A binder at this site faced a mixed chemical problem: a β-strand whose backbone needed hydrogen-bond partners, set among greasy side chains and positively charged ones. The target was a WD domain (G-beta repeat) from Stratiformator vulcanicus, and the binder was a 126-residue nanobody, numbered sequentially along its chain. All structures and binding outcomes here were computed, and none was measured.

Target sequence: MCFSPDGKRIVSGGGDWTLKVWDAESGQETLTLTGHTSSVYSVCFSPDGKRIVSGGYDRTLKVWNAQSE

Starting nanobody: QVQLVESGGGLVQAGGSLRLSCAASGRTFSIDAFGWFRQAPGKEREIVGAIDLIFGLPYYADSVRGRVTISRDYAQNTVYLQMNSLKPEDTAVYYCAAIVDSSDYTLTAGGDYNYWGQGTQVTVSS

Predicted structure:
């Protein structure tokens, strides 16, 4: 899991093949990102917080828009 | 519009090295990633490696891991593929590709690359 640069959001990935974005203070899930076809092993925000990168056991690296809801 | 021009291909003996270059030109564009792909006769085009410019992260396919390095000259919009310890099975046409102005993409998927070079032949003899 990884904090956004401003500390307000957390991104996580796991065994359900999705990424989830959370509000860091409330703990509320705000976004689910789908597209991996296997478990997600690594996630992080870009330095400006506008993008997320993820690595999956499906042998892909994906870049996502982190500003869409 | 982005134009990509590869150079540096040629004939090399097994165990040798080659450095491929890909120069990007064009006016108003933001390049998100560069990729190097190859296609051998009768085979599907496959990724060799890529570099994401948003995160600065390189990727290398398992078949070339430890033998290739992607580097770039950021000031000149040029990406390089250094290939060492070349094998006959590395013989292919090598393509440079770029992802430009995309919101979401898969770095390892050729279909997400919207600009492609003409290709350069690499031939590795035994």
């Amino acid at each position: 899991m990884c904090f956004s640069p401003d500390g307000k959001r957390i991104v996580s990935g796991g065994g359900d093949w999705t990424l989830k974005v959370w509000d860091a203070e409330s703990g509320q899930e705000t976004l689910t990102l789908t597209g991996h076809t296997s478990s997600v092993y690594s996630v992080c925000f870009s330095p400006d917080g506008k993008r997320i990168v993820s690595g999956g056991y499906d042998r892909t690296l994906k870049v996502w828009n982190a500003q869409s809801e | 519009q982005v134009q990509l021009v590869e150079s540096g291909g040629g004939l090399v003996q097994a165990g040798g090295s080659l450095r491929l270059s890909c120069a990007a030109s064009g006016r108003t564009f933001s390049i998100d990633a560069f990729g190097w792909f190859r296609q051998a006769p009768g085979k599907e085009r496959e990724i060799v490696g890529a570099i994401d410019l948003i995160f600065g992260l390189p990727y290398y396919a398992d078949s070339v891991r430890g033998r290739v390095t992607i580097s770039r000259d950021y000031a000149q919009n040029t990406v390089y593929l250094q290939m060492n310890s070349l094998k006959p099975e590395d013989t292919a046409v090598y393509y440079c590709a770029a992802i430009v102005d995309s919101s979401d993409y898969t770095l390892t998927a050729g279909g997400d690359y919207n600009y492609w070079g003409q290709g350069t032949q690499v031939t590795v003899s035994s």

In the starting model, the binder's CDR3 ran alongside the target strand, pairing backbone to backbone with target L61, V63 and N65. CDR2 covered the neighboring patch around target F45, R51 and V53. Each variant was built on the best design so far and compared with it.

The first variant combined F55H, S103T and T106M, and the computed verdict was a large loss. Binder F55, in CDR2, had rested against target F45, S46, R51, I52, V53 and V63, a largely nonpolar bed that histidine might suit poorly. In CDR3, methionine gave up the hydroxyl of T106, which had hydrogen-bonded to target K62, while position 103 gained a branch. No reliable complex emerged, and the cause could not be narrowed down.

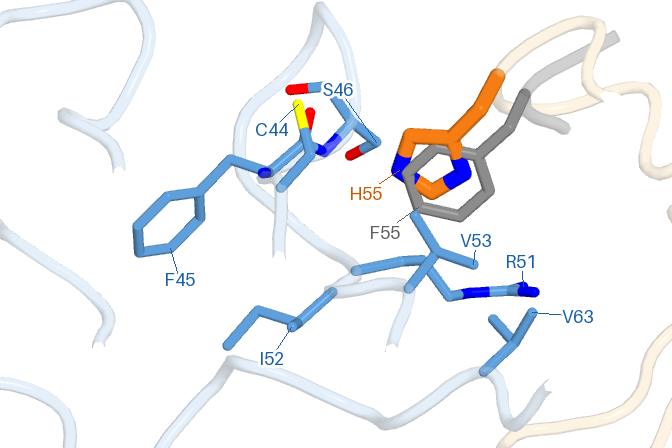
F55H near target F45, V53 and V63, with the old side chain gray, the new one orange and target residues blue. Only one of the repeated predictions is pictured each time, with dashes for its possible hydrogen bonds; the discussion ignores those that don't recur across predictions.

With F55L, S102D and S103K in place, predicted binding fell sharply, and the nanobody had no dependable placement. Leucine kept binder position 55 greasy but gave up the flat ring. Binder S102 and S103 had held target R51 and N65 through backbone hydrogen bonds, so their new charges had no obvious bond to improve.

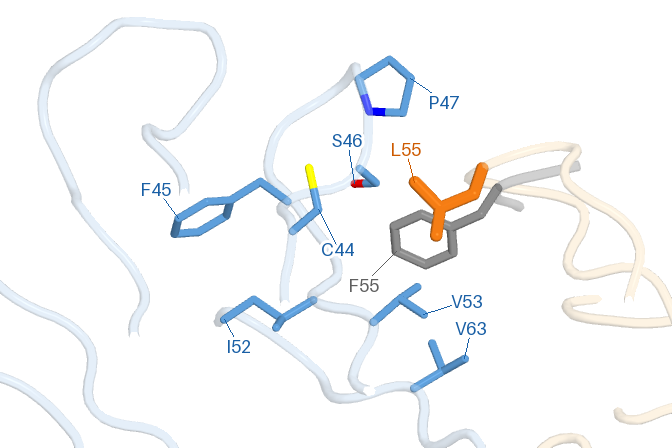
F55L beside target F45, I52, V53 and V63.

After I54Q, S102E and Y105M, modelled binding moved far downward. Binder I54, in CDR2, had leaned on target R51, and Y105, in CDR3, had lain against target V63. Both lost nonpolar surface. Glutamate at 102 might seem a natural partner for the target's arginine, but the model offered no credible arrangement to support that.

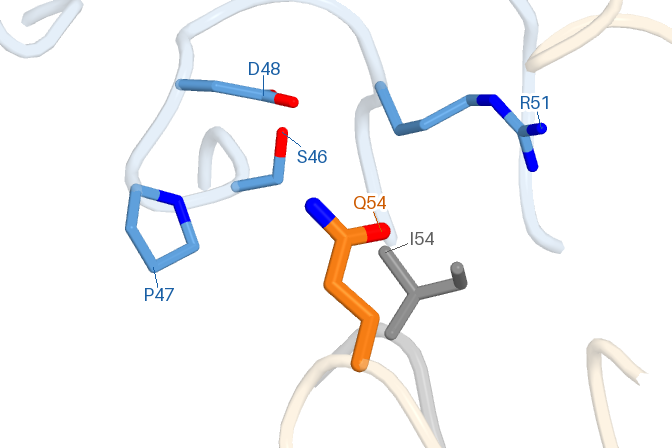
I54Q near target P47, D48 and R51, with the variant laid onto the earlier design's pose.

With I54L, T106L and T108F, the binder was predicted to hold the target much less tightly, and its position became uncertain. Both binder threonines had touched target T60, and T106 had also bonded to target K62. The replacements removed hydroxyls and added bulk along a fairly polar strand face, although the reshaped contact between binder 54 and target R51 could also have contributed.

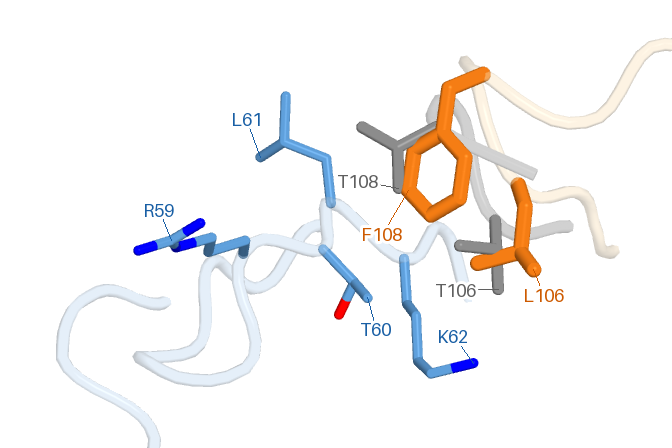
T106L and T108F along target R59, T60, L61 and K62.

For the variant with F55Y, S102T and Y105W, expected binding was far weaker. These conservative-looking replacements enlarged both binder rings that touched target V63 and added a branch beside the backbone bond to target R51. Without a trustworthy complex, their effects could not be separated.

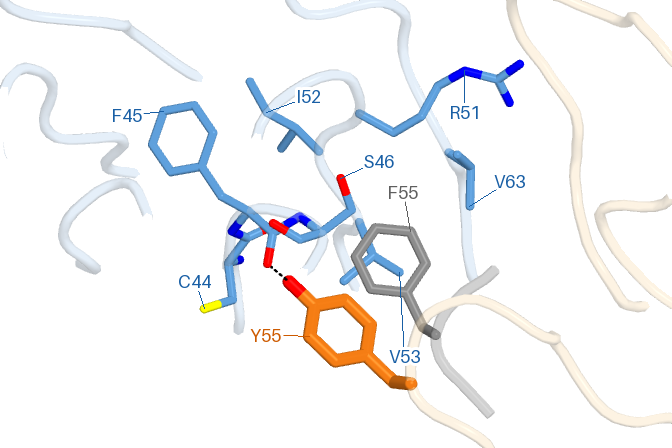
F55Y among target F45, R51, V53 and V63.

Next came D32W, Y105L and T106V, for a heavy predicted loss. Binder D32, in CDR1, had only grazed target R51, and tryptophan put a large ring in place of its charge. Leucine removed the ring lying on target V63, while valine kept threonine's shape without its hydroxyl for target K62. The docking was left unresolved.

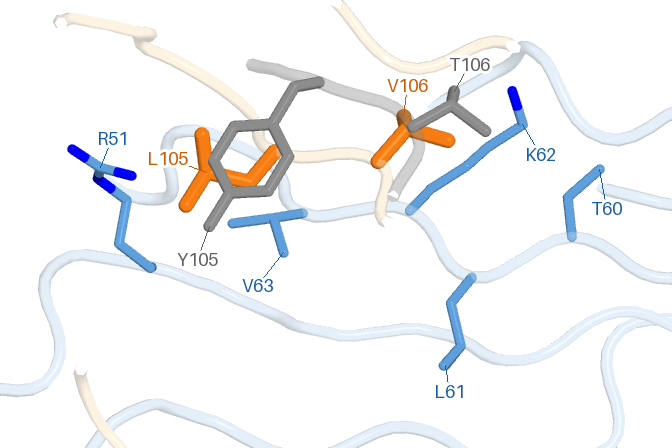
Y105L and T106V near target T60, K62 and V63, with the variant laid onto the earlier design's pose.

Once D52V, L57W and Y105L were introduced, computed binding dropped steeply. In CDR2, binder D52 had brushed target V63 and L57 had met target V53. Greasier side chains might seem suited to those valines, but this combination, which also removed the binder's Y105 ring, yielded no convincing complex.

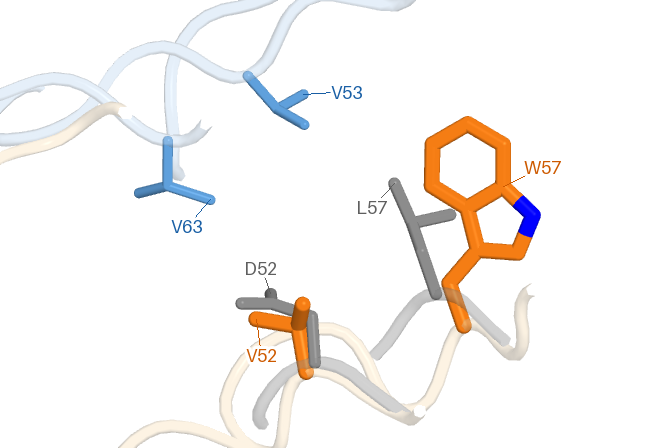
L57W and D52V near target V53 and V63, with the variant laid onto the earlier design's pose.

Y105M alone sent predicted binding far downward and left the pose in doubt. The binder's tyrosine had both paired its backbone with target V63 and rested against it. Methionine could in principle make the same backbone bond, so the tyrosine side chain itself seemed to matter, perhaps as a rigid, broad cover for the valine.

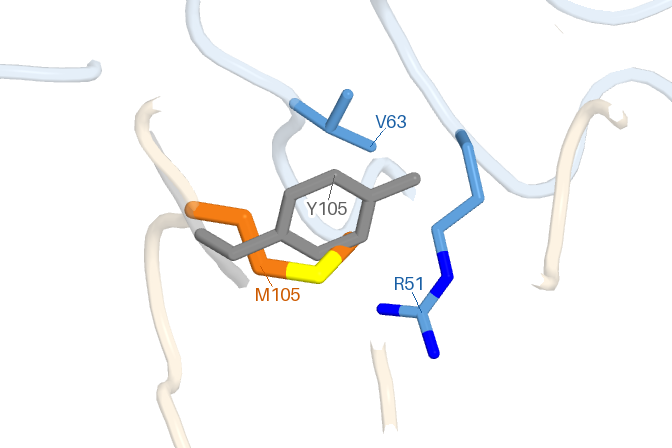
Y105M beside target R51 and V63.

Carrying D52Q, F55Y and D104M, the nanobody appeared in the model to bind far less tightly, with no settled orientation. Binder D104, in CDR3, had contacted target W64 and hydrogen-bonded to the backbone of target N65. Methionine lacked its polar end, but the two CDR2 replacements near target V63 were also plausible causes.

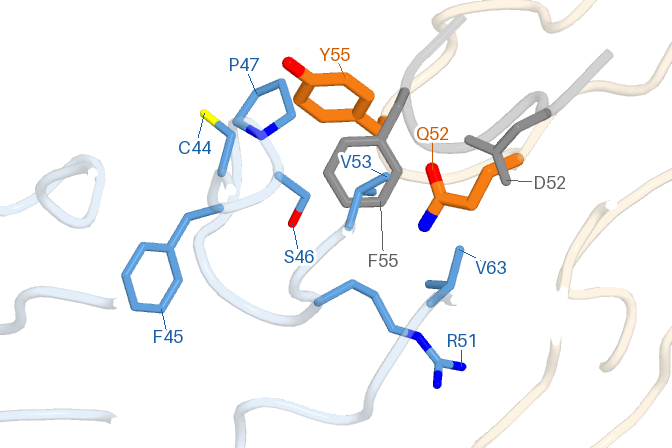
F55Y and D52Q near target F45, V53 and V63.

For D52G on its own, the expectation was much weaker binding, and no reliable complex formed in the model. The slight contact between binder D52 and target V63 did not explain so large an effect. The aspartate may have helped hold CDR2 in shape, which a flexible glycine would do poorly.

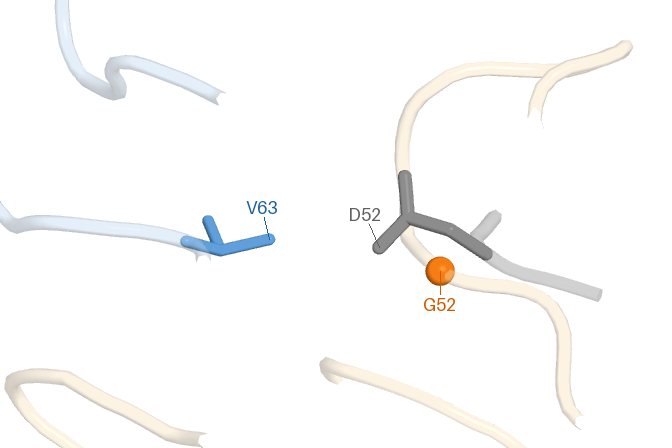
D52G beside target V63.

D32W, D104Y and Y105V together drew a computed verdict of a large loss. The binder gave up acidic groups near target R51 and N65, and a small valine replaced the ring on target V63. The placement was again uncertain. Losing Y105 may have been enough, given the result with methionine alone.

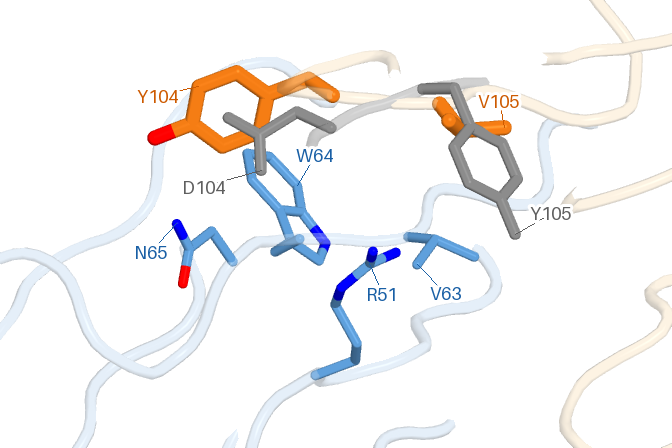
Y105V and D104Y near target V63, W64 and N65, with the variant laid onto the earlier design's pose.

With F55W, Y59H and T108N in place, predicted binding stayed about level. Binder W55 reached target C44 and P47 and kept F45, S46 and V53, but no longer met R51, I52 or V63. Binder H59, in CDR2, still touched target L61 as the tyrosine had, and N108 added hydrogen bonds to the backbone of target R59 and L61.

Elsewhere, binder L57 lost target V53, and the salt bridge from framework D62 to target R59 disappeared. Gains and losses may have cancelled, and the starting design remained the best so far.

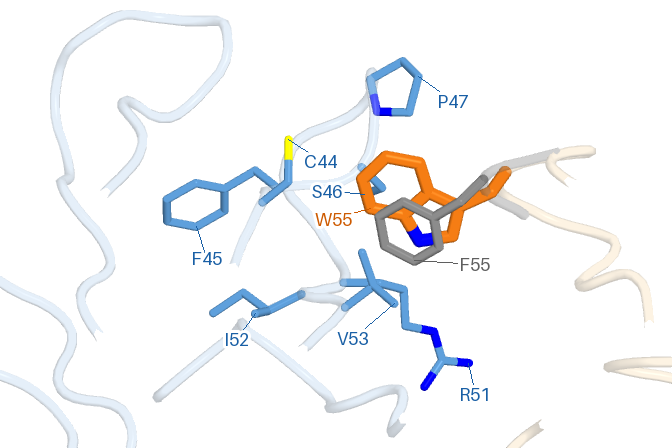
F55W against target C44, F45, P47 and V53.

After D104R, modelled binding moved neither up nor down to any clear degree. Binder R104 stayed against target W64 and traded the hydrogen bond to target N65 for one to the backbone of target T34. This position evidently tolerated a charge reversal, perhaps because arginine found another backbone partner. The replacement was not kept.

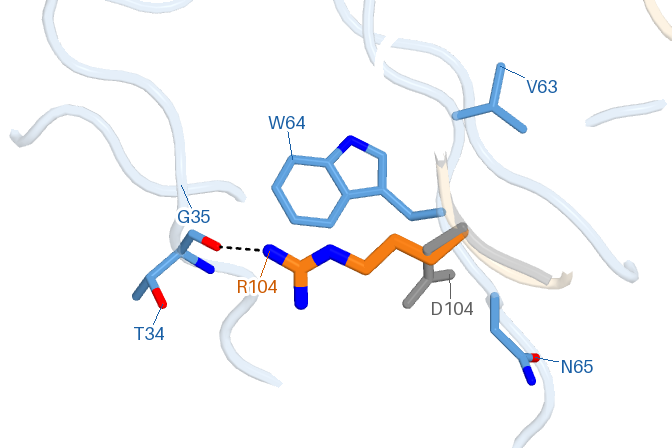
D104R near target T34, W64 and N65.

With F55Y alone, the binder was predicted to grip much less tightly, and the model could not place it dependably. The only addition was a hydroxyl on the ring that had sat among target F45, I52, V53 and V63. That group probably lacked room or a partner there, and it could have accounted for the earlier losses in variants containing F55Y.

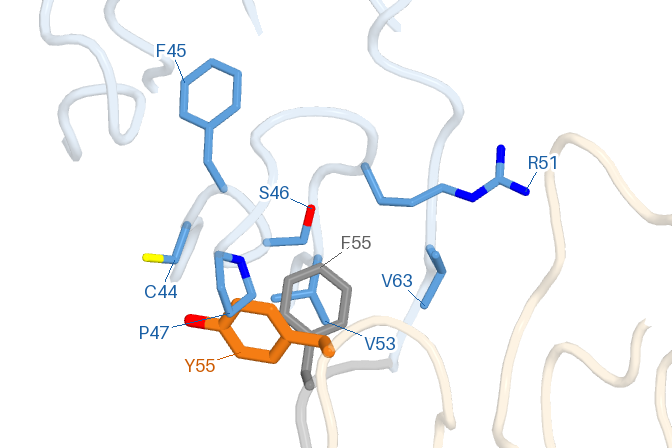
F55Y beside target F45, V53 and V63.

For the T108N variant, expected binding was stronger. Binder T108, in CDR3, had simply rested on target T60. Asparagine kept that contact and hydrogen-bonded to the backbone of target R59 and L61, while binder S103 gained a backbone bond to target R51. An amide can both donate and accept hydrogen bonds, which likely suited the exposed backbone at this end of the strand. This became the best design so far.

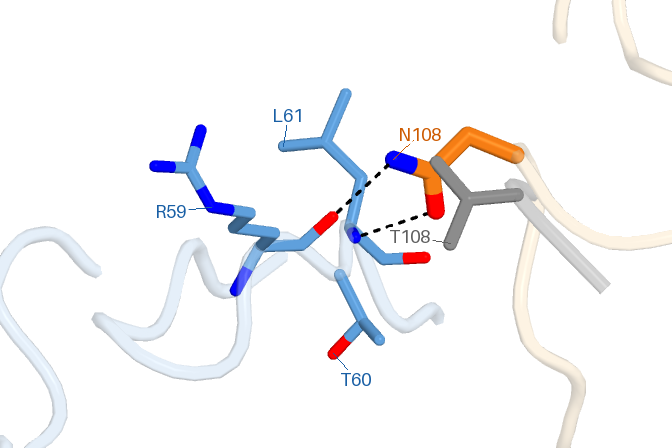
T108N alongside target R59, T60 and L61.

Y105R, made on that design, came out as a large computed loss with no credible pose. Arginine replaced the binder's ring on target V63 with a flexible, charged chain close to target R51. Charge repulsion was possible, but since neutral methionine had also fared badly, loss of the tyrosine side chain was the simpler inference.

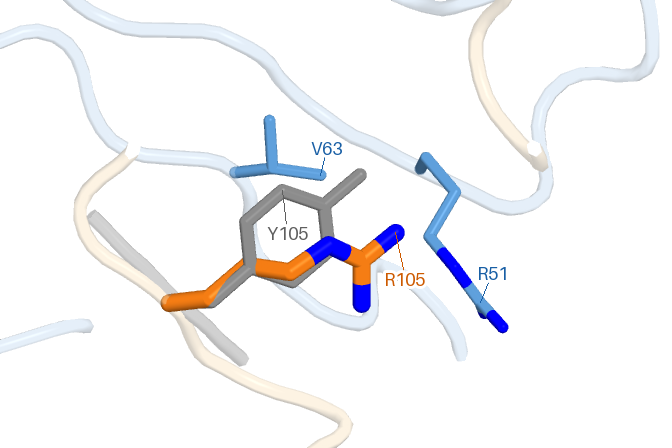
Y105R near target R51 and V63.

With P58I, S103E and L107I added to the T108N design, predicted binding rose. Binder I107, in CDR3, kept leucine's backbone pairing and side-chain contact with target L61 and also reached target V63. Its β-branched shape may have favored the strand conformation. Binder E103 kept serine's backbone bonds to target R51 and N65 without forming a salt bridge, and CDR2 position 58 made no lasting target contact before or after. No replacement could be credited individually, and all three were carried forward.

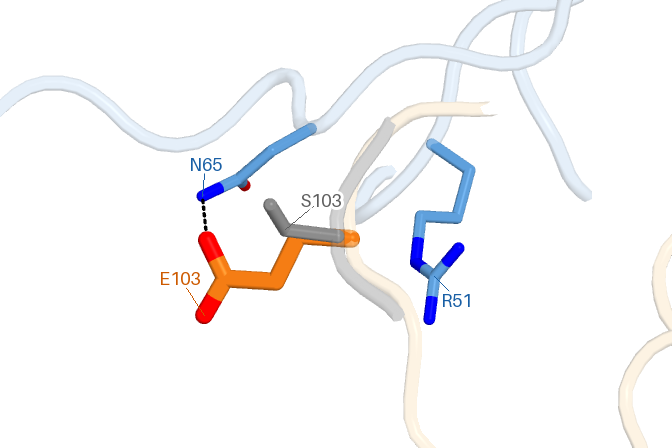
S103E beside target R51 and N65.

F55Y, tried on this updated design, moved modelled binding far downward. This time the complex could be read: binder Y55 kept target F45, S46 and V53 and picked up P47, but lost R51, I52 and V63. Binder L57 also lost target V53, and I107 lost target V63. The hydroxyl appeared to displace the ring and loosen the nonpolar cluster around it, so phenylalanine stayed.

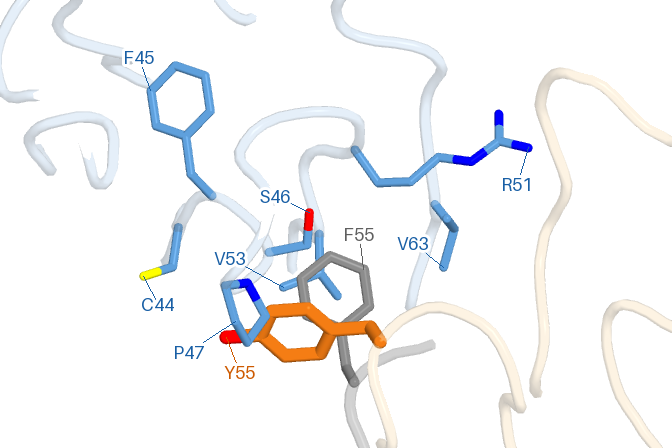
F55Y near target F45, P47, V53 and V63.

The best design overall carried P58I, S103E, L107I and T108N. It was predicted to bind far better than the starting nanobody, with a confidently modelled interface.

Final nanobody: QVQLVESGGGLVQAGGSLRLSCAASGRTFSIDAFGWFRQAPGKEREIVGAIDLIFGLIYYADSVRGRVTISRDYAQNTVYLQMNSLKPEDTAVYYCAAIVDSEDYTINAGGDYNYWGQGTQVTVSS

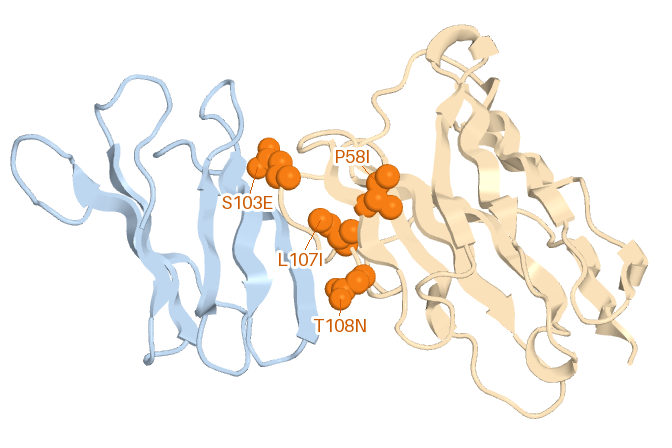
The whole final complex, with the target pale blue, the binder pale orange and side chains that differ from the start as orange spheres.

The predictions favored a binder whose CDR3 paired with the target strand at L61, V63 and N65 and whose side chains covered the adjoining nonpolar patch. That meant phenylalanine at binder 55, among target F45, I52, V53 and V63, and tyrosine at binder 105, against target V63. Nonpolar I54, L57 and I107 and aromatic Y59 completed the binder's cover, though their individual contributions were not isolated.

Along the strand, the predictions favored asparagine at binder 108 for the backbone of target R59 and L61, and the best design retained binder T106 for target K62. Binder 104 accepted aspartate or arginine, and glutamate at 103 was compatible with the backbone bonds there. The clearest things to avoid were a ring hydroxyl at binder 55, flexible methionine or arginine at 105, and glycine in place of binder D52, however little that residue touched the target.